Fitting an antibody to a rhodanese domain

The surface this antibody covers is built from a short helix bearing exposed tyrosines, the strand that follows it, and a neighbouring patch of greasy side chains edged with lysines. It belongs to a rhodanese domain-containing protein from Bacillota, and the sequence here may be just one domain of it.

Target: MNTISIYELKKISSPIIIDIRDNYSYSISHVKNAINIPYYNLLNNYSHYLNKNKRYYLYCEEGKQSLEISKRLNAFGYDTLSITGGFISFK

Starting antibody Fv: VH: EVQLVESGGSVVQPGRALRLSCAASGITLSSYVMYWVRQAPGKGLEWLGYIFPDSGKAYYADSVKGRFTISRDNSKNTLYLQMNSLRIEDTAVYYCAKESFNPYLKAIYMDVWGQGTTVTVSS VL: QSVLTQPRSVSGSPGQSVTISCTGTSSDPEIDFSFSWYQQHPGKAPKFMIYDVRRRPSGVPDRFSGSKSGNTASLIISGLQAEDEADYYCSSVNEGRLRVFGGGTQLTVL

Backbone model:
């Protein structure tokens, strides 16, 4: 519904991936090519960052916060999916 | 000028405990991630663990988890490494190091190191 | 658990260039890891040299540079000088997101 598994994500050509963790966590390591938009920046300014004509794949550390914000953004007409299990699941 | 000075290294027998100190000047320790790193004679650098600012939560390498504890005393601006159940393989020079984080460059590295303090575990 | 692999030693003559490689974990090619490099002279503490790719602090000569391709980082030292003779360590994070060091590379200037 609002989620995608990593297995399914790997089948998508050139996915737009957003890391919603803080700058520090992103700087340590992140999913290759992910764009860092911390949770509160995205929540407060999503129309600045997102286009309703594009699909975005969001992750946080464990998947809970990204699911919450994905549901909110989709209620506003955006097209987003939360990556199940978050960054930890990419290990 | 930021300086870190380790102290408390000595010669001890296996099974004993020892506490190392890392006194900081030029910074407020509680504002930075701080690391302990050791180097056995003729060997490379080994990360031991770190302590987060604000929360003071610490994380450890598997080789020392359960035996070593990292703490700090903010009033003395001093970082500590409590080493229990010391083993011969813990013989090393012990360094403390300060993390530097630049959120604009998204860069994290250990920019300031102490001179080291030597621990020798010998029967 | 994954480790950082460095050559045990490299050598070069004054004025030449040398490259020291650091190969990180291959267990997750989908993760972008940061790398940093440290120089250590005998009996001295390590000194930070390079963060990631081409980020040198003030006071480190511009003949020190870095590169990264895949999970391999490289430290490149051009115009080799006698004082560059030291041990060099790379650092990154492992699969458990714990900071790790490579085994170190001894650079000899002949």
């Amino acid at each position: 519904m609002n989620t995608i598994s990593i297995y399914e994500l790997k089948k998508i050509s050139s996915p737009i991936i957003i890391d919603i963790r803080d700058n520090y966590s992103y700087s340590i390591s992140h999913v290759k090519n992910a764009i860092n938009i911390p949770y509160y920046n995205l929540l407060n300014n999503y129309s600045h960052y997102l286009n309703k004509n594009k699909r975005y794949y969001l992750y946080c550390e464990e998947g809970k916060q990204s699911l919450e914000i994905s549901k909110r953004l989709n209620a506003f007409g955006y097209d987003t999916l939360s990556i199940t299990g978050g960054f930890i699941s990419f290990k | 000028e930021v300086q870190l000075v380790e102290s408390g290294g000595s010669v001890v027998q296996p099974g004993r405990a020892l506490r190392l100190s890392c006194a900081a000047s030029g910074i407020t320790l509680s504002s930075y991630v701080m690391y302990w790193v050791r180097q056995a004679p003729g060997k490379g650098l080994e990360w031991l663990g770190y302590i987060f600012p604000d929360s003071g939560k610490a994380y450890y390498a598997d080789s020392v988890k359960g035996r070593f504890t990292i703490s700090r005393d903010n009033s003395k601006n001093t970082l500590y490494l409590q080493m229990n159940s010391l083993r011969i393989e813990d013989t090393a020079v012990y360094y403390c190091a300060k993390e530097s984080f630049n959120p604009y460059l998204k860069a994290i590295y250990m920019d300031v190191w102490g001179q080291g303090t030597t621990v020798t575990v010998s029967s | 658990q994954s480790v950082l692999t460095q050559p045990r030693s490299v050598s070069g003559s004054p004025g030449q260039s040398v490259t020291i490689s650091c190969t990180g974990t291959s267990s997750d090619p989908e993760i972008d890891f940061s790398f940093s490099w440290y120089q250590q002279h005998p009996g001295k503490a390590p000194k930070f040299m390079i963060y990631d790719v081409r980020r040198r602090p003030s006071g480190v000569p511009d003949r020190f540079s870095g590169s990264k391709s895949g999970n391999t980082a490289s430290l490149i030292i051009s115009g080799l000088q006698a004082e560059d003779e030291a041990d060099y360590y790379c650092s990154s994070v492992n699969e458990g997101r714990l900071r790790v060091f490579g085994g170190g590379t001894q650079l000899t200037v002949l």

All the structures and binding effects here come from computation, and none has been measured. Antibody residues are labelled VH or VL and numbered sequentially along each chain. Each design is compared with the parent, meaning the best design up to that point.

Is VH Ile108 to Leu a favourable change for binding? Prediction: no, unfavourable. This CDR-H3 isoleucine rests against the target's Tyr24, Ser27 and Ile28, and the leucine version cannot be placed reliably. The two side chains are equally large and similarly greasy, so shape may matter here: isoleucine branches next to the backbone, leucine one carbon further out.

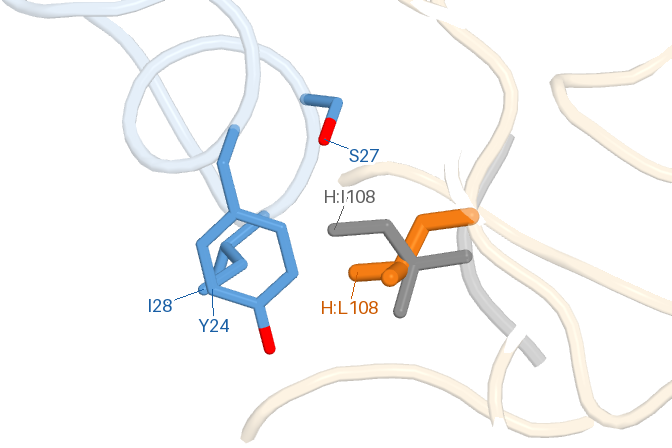
VH Ile108 to Leu beside target Tyr24, Ser27 and Ile28, with the old side chain gray, the new one orange and the target's residues blue. These views use one predicted model apiece and draw its polar contacts as dashes; the description keeps to bonds found in a majority of the models.

Can I order VH Phe52 to Leu with VL Ile31 to Pro without worrying about losing binding? Prediction: no, binding likely drops. Phe52 in CDR-H2 touches the target's Tyr24, while Ile31 in CDR-L1 nestles among its His30, Val31, Phe87 and Phe90. The new contacts are uncertain. Losing an aromatic ring could hurt, as could constraining a loop with proline, and this pair cannot separate the two.

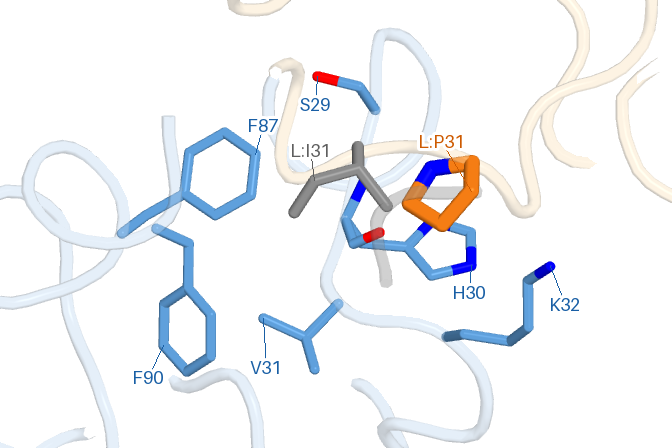
VL Ile31 to Pro, laid onto the parent's pose, near target His30, Val31, Phe87 and Phe90.

Might a design with VL Glu30 to Phe, Asp32 to Tyr and Phe33 to Trp bind more poorly? Prediction: no, binding should be similar. In the parent's CDR-L1, Glu30 forms a salt bridge with target Lys10, and Phe33 touches target Ser29. The backbones of Glu30 and Asp32 hydrogen bond to those of target Lys32 and His30, respectively. With no trustworthy pose for the aromatic trio, any offsetting gains and losses stay hidden.

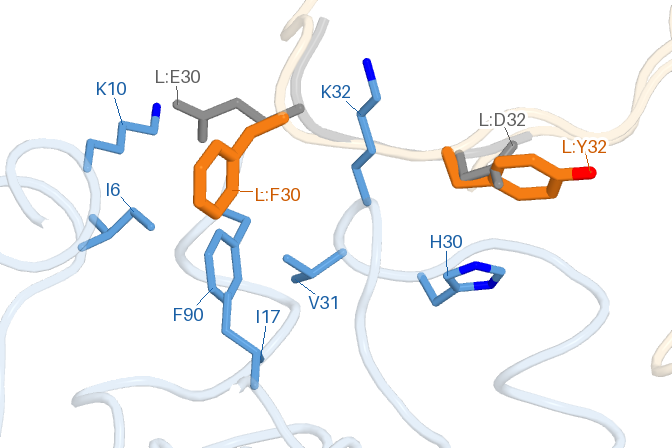
VL Glu30 to Phe and Asp32 to Tyr near target Lys10, His30, Val31, Lys32 and Phe90.

Does VL Ile31 to Leu bind better or worse than the parent? Prediction: worse. Leucine keeps the hydrocarbon character that suits the target's Val31, Phe87 and Phe90, but its position is unresolved. Its different branching may fit less well in this version of CDR-L1.

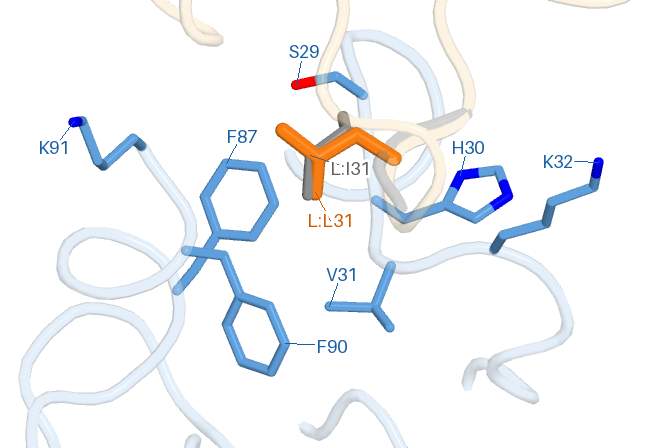
VL Ile31 to Leu near target His30, Val31, Phe87 and Phe90.

If you tried VH Lys106 to Thr with Ile108 to Leu, what would you anticipate? Prediction: a decline. Lys106 in CDR-H3 lies along target Tyr26 and makes a backbone hydrogen bond with target Ser27. Threonine has less reach, though no dependable pose shows the consequence. Leu108 is already unfavourable alone, so threonine need not be at fault.

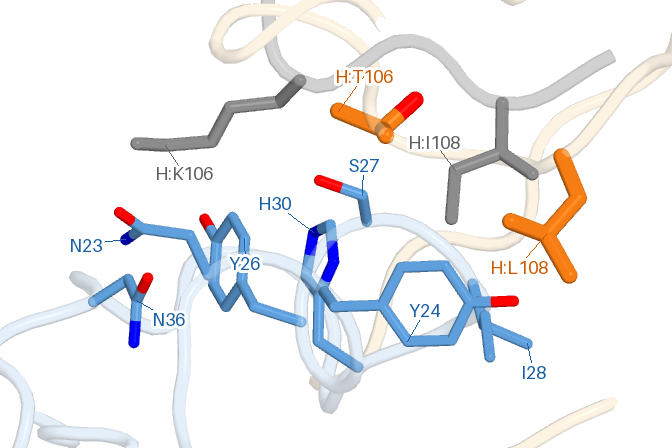
VH Lys106 to Thr and Ile108 to Leu, laid onto the parent's pose, near target Tyr24, Tyr26, Ser27 and Ile28.

Is VL Glu30 to Trp a favourable change? Prediction: yes, favourable. The salt bridge to target Lys10 goes, but tryptophan still touches that lysine and also reaches the target's Leu9, Val31 and Phe90. The backbone hydrogen bond to target Lys32 survives. Covering this greasy patch with a broad ring is probably worth more than an exposed charge pair. This design becomes the parent.

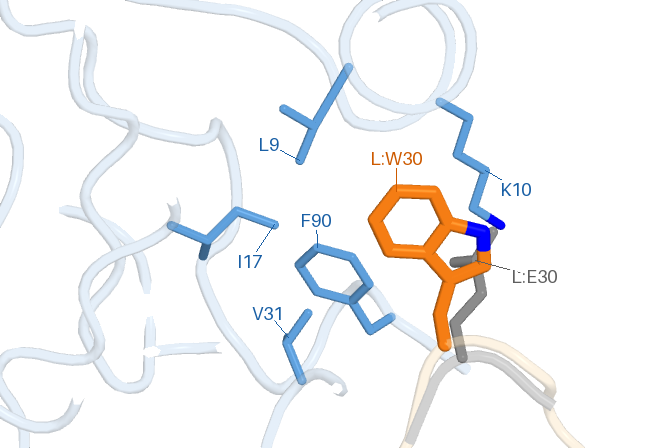
VL Glu30 to Trp among target Leu9, Lys10, Val31 and Phe90.

Can I order VH Phe101 to His without risking binding? Prediction: no, binding likely drops sharply. Phe101 in CDR-H3 sits against the target's Asn23 and Tyr24, and the histidine design has no convincing placement. A smaller, more polar ring may be a poor substitute for phenylalanine against the tyrosine.

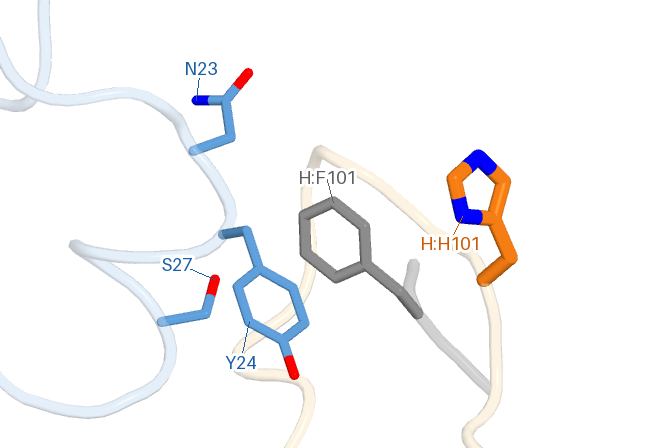
VH Phe101 to His, laid onto the parent's pose, near target Asn23, Tyr24 and Ser27.

Might VL Ile31 to Leu bind more poorly with VL Trp30 beside it? Prediction: no, binding should be similar. Leucine keeps the target's Phe87 and Phe90 but loses its Val31, while VH Pro103 picks up target Asn23. Trp30 also covers Val31 in the parent, which may explain why a previously costly replacement is now tolerated. The parent keeps isoleucine.

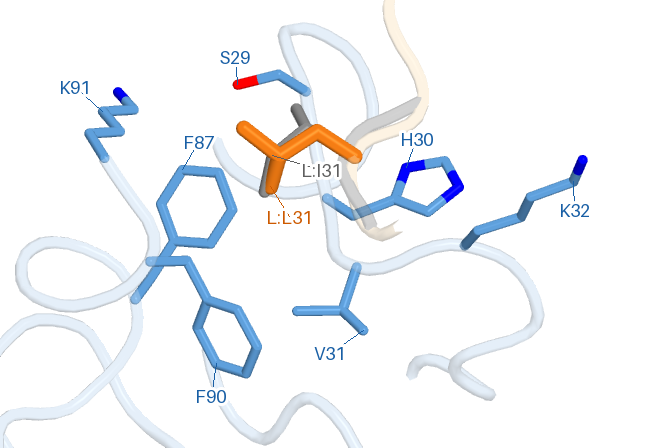
VL Ile31 to Leu near target Val31, Phe87 and Phe90.

Is a design with VH Lys106 to Arg, VH Ile108 to Val and VL Pro29 to Asp better or worse than the parent? Prediction: better, binding improves. Arg106 stays on target Tyr26, and Val108 holds target Tyr24 and Ile28, but both lose touch with target Ser27. Asp29 in CDR-L1 only grazes target Lys32, as proline does. These contacts do not explain the gain, although valine does preserve isoleucine's early branching. All three replacements carry forward, with no way to divide the credit.

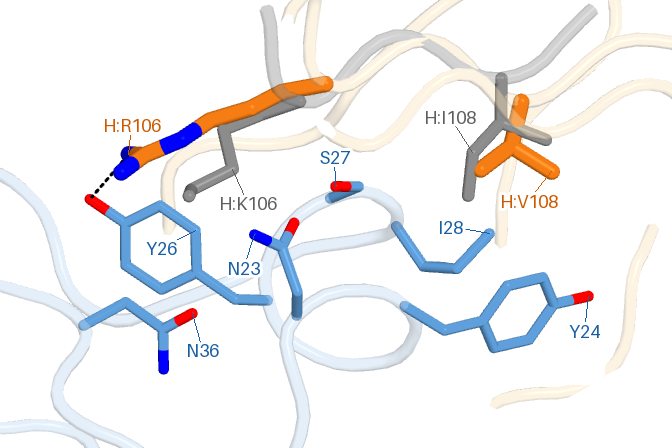
VH Lys106 to Arg and Ile108 to Val near target Tyr24, Tyr26, Ser27 and Ile28.

What would you anticipate from VH Val108 to Phe, VL Asp28 to Arg and VL Asp32 to Gly? Prediction: a steep decline. The pose is unclear, and each replacement offers a possible cause. Phenylalanine may crowd the spot where valine meets target Tyr24 and Ile28. Arginine puts positive charge where Asp28, in CDR-L1, skims target Lys10 and Lys91. Glycine may loosen the backbone that pairs with target His30.

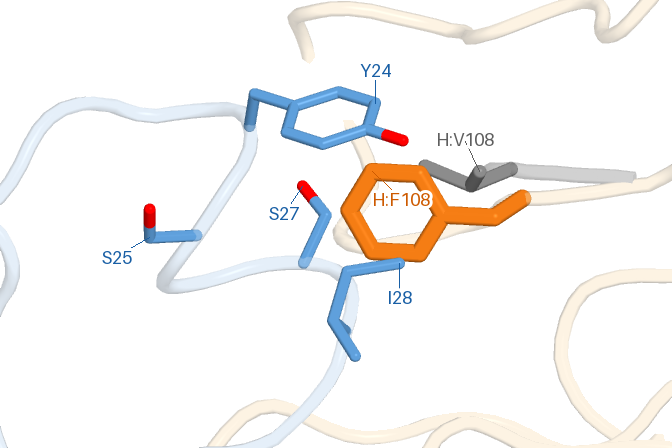
VH Val108 to Phe, laid onto the parent's pose, near target Tyr24, Ser27 and Ile28.

Is VH Phe101 to Arg a favourable change? Prediction: no, strongly unfavourable. The ring against target Asn23 and Tyr24 gives way to a flexible, charged chain, and the model cannot settle on an arrangement. Together with the histidine result, this suggests that the site prefers a nonpolar ring.

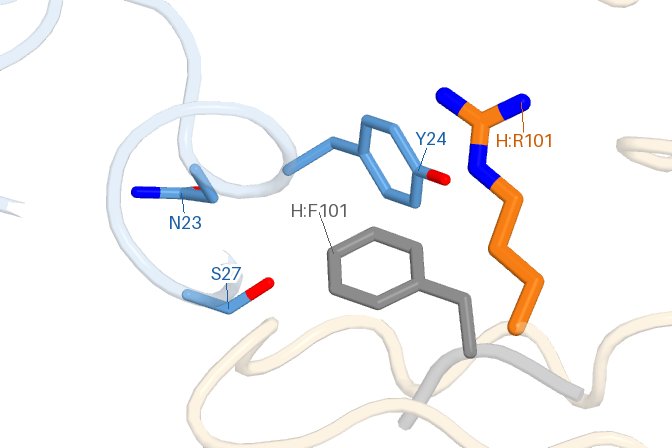
VH Phe101 to Arg near target Asn23, Tyr24 and Ser27.

Can I order VL Val93 to His without worrying about binding? Prediction: yes, binding should improve. Both side chains touch target Ile28 from CDR-L3, and elsewhere VH Arg106 gains a backbone hydrogen bond with target Ser27. The flat ring may seat the helix a little differently, though that link is an inference. His93 joins the parent.

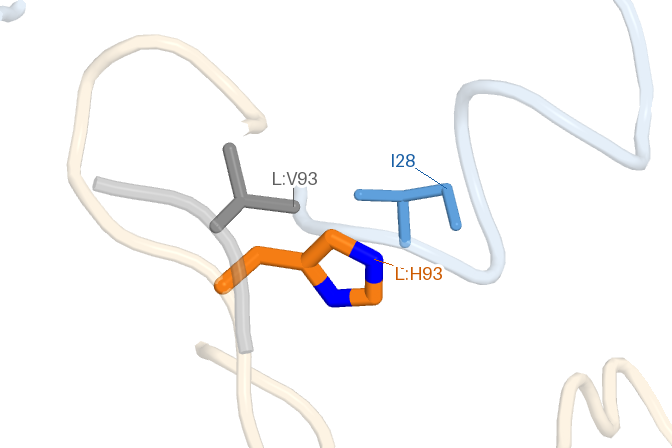
VL Val93 to His beside target Ile28.

Might VH Lys57 to Ser, VH Arg106 to Asp and VL Arg97 to Tyr together bind more poorly? Prediction: yes, much poorer binding is expected. Position 57 in CDR-H2 makes no lasting contact either way. Asp106 touches target Tyr26 and Ser27 but lacks the backbone hydrogen bond. In CDR-L3, Arg97 forms a salt bridge with target Glu61 despite the like-charged target Arg21 nearby; tyrosine instead hydrogen bonds to both and touches target Ile28. VL Ile31 also trades target Val31 for Lys91. The lost salt bridge or the charge reversal at VH 106 may outweigh the new bonds, but neither is tested alone.

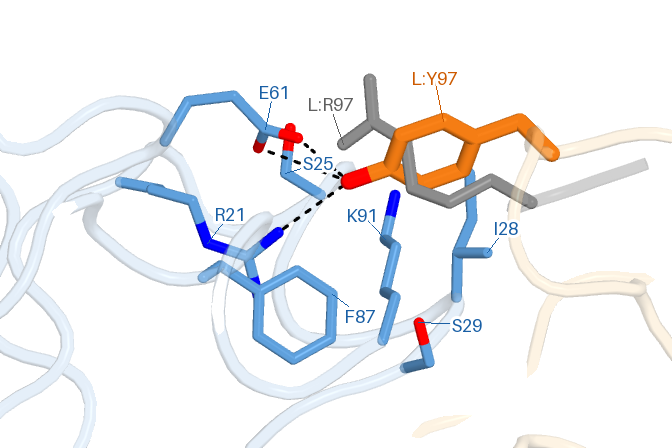
VL Arg97 to Tyr near target Arg21, Ile28 and Glu61.

Does VH Phe101 to Tyr with VL Asp28 to Arg and VL Trp30 to Gln bind better or worse than the parent? Prediction: far worse. The new geometry is too uncertain to read, but the parent shows what is at stake. Asp28 now forms a salt bridge with target Lys10, which arginine would repel. Glutamine cannot match tryptophan's cover of the greasy patch, and tyrosine adds a hydroxyl to the ring facing target Asn23 and Tyr24. Any of these could contribute.

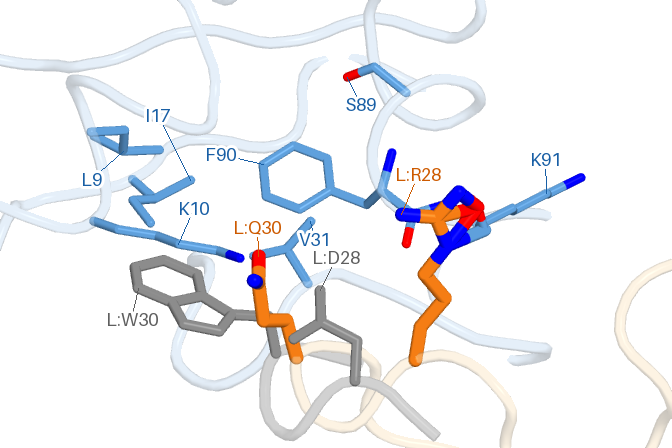
VL Trp30 to Gln and Asp28 to Arg near target Leu9, Lys10, Val31, Phe90 and Lys91.

If you tried VH Val33 to Asn with VL Gly96 to Asn, what would you anticipate? Prediction: an improvement. Valine in CDR-H1 hardly reaches target Tyr24, whereas asparagine's amide hydrogen bonds to it. Position 96 in CDR-L3 has no persistent target contact before or after. The new bond is a plausible explanation, but the replacements come as a pair, and both enter the parent.

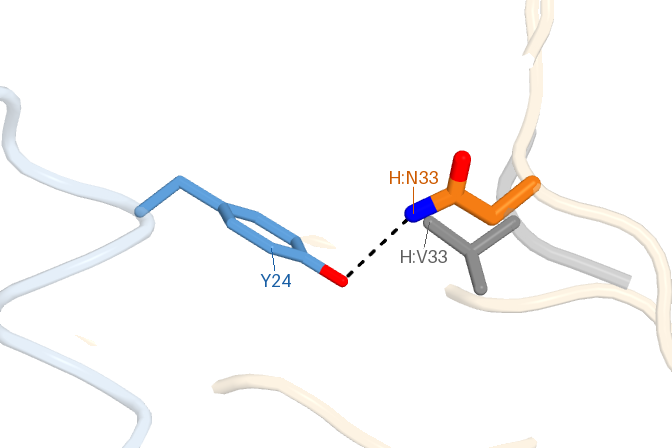
VH Val33 to Asn beside target Tyr24.

Is VL Phe33 to Gln a favourable change? Prediction: neutral, neither favourable nor harmful. The ring's contact with target Ser29 becomes a light brush past target Ile28 and Ser29. VL Asp32 gains a hydrogen bond to target His30, while VL Ile31 loses target Val31. These shifts may roughly cancel, and the parent keeps phenylalanine.

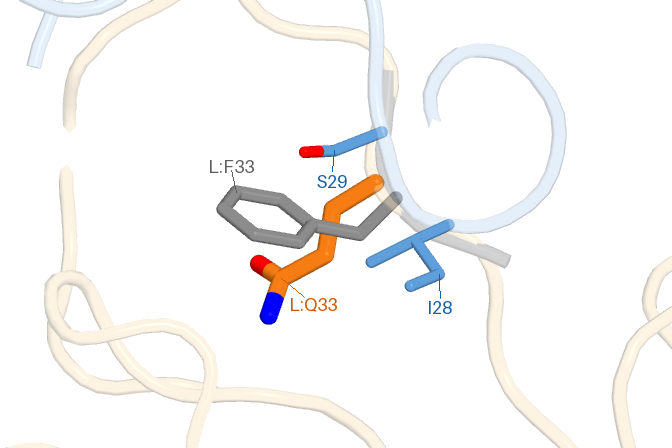
VL Phe33 to Gln near target Ile28 and Ser29.

The best design overall carries VH Asn33, Arg106 and Val108, with VL Asp29, Trp30, His93 and Asn96. It is predicted to bind far better than the starting antibody, with moderate confidence in the modelled interface.

Final design: VH: EVQLVESGGSVVQPGRALRLSCAASGITLSSYNMYWVRQAPGKGLEWLGYIFPDSGKAYYADSVKGRFTISRDNSKNTLYLQMNSLRIEDTAVYYCAKESFNPYLRAVYMDVWGQGTTVTVSS VL: QSVLTQPRSVSGSPGQSVTISCTGTSSDDWIDFSFSWYQQHPGKAPKFMIYDVRRRPSGVPDRFSGSKSGNTASLIISGLQAEDEADYYCSSHNENRLRVFGGGTQLTVL

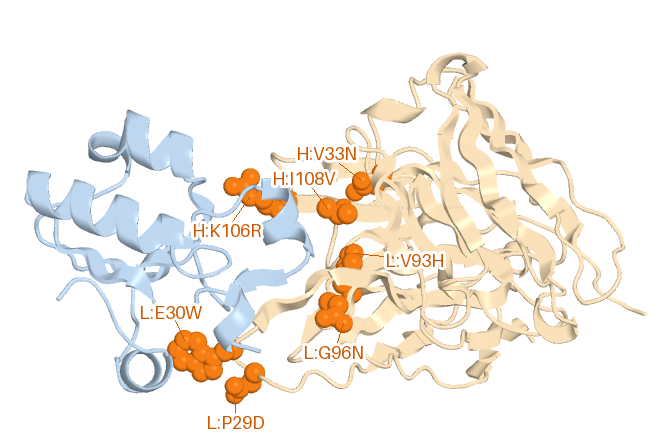
The whole final complex, with the target pale blue, the antibody pale orange and the side chains that differ from the start as orange spheres.

On the target's short helix, the predictions favour surrounding Tyr24 with the nonpolar ring of VH Phe101, a compact, early-branching side chain at VH 108, and hydrogen-bonding partners such as VH Glu99 and Asn33. A long basic side chain at VH 106 accompanies the better designs and lies along target Tyr26, while VL His93 suits target Ile28.

On the greasy patch formed by the target's Leu9, Val31, Phe87 and Phe90, they favour tryptophan at VL 30 beside an aliphatic residue at VL 31. The best design also keeps CDR-L1's backbone pairing with target His30 and Lys32, and sets opposite charges at the rim: VL Asp28 against target Lys10, and VL Arg97 against target Glu61.

The clearest things to avoid, by these predictions, are histidine or arginine at VH 101 and leucine at VH 108. Phenylalanine at VH 108, proline at VL 31, glycine at VL 32, arginine at VL 28, aspartate at VH 106 and tyrosine at VL 97 also deserve caution, though each appears only alongside other replacements.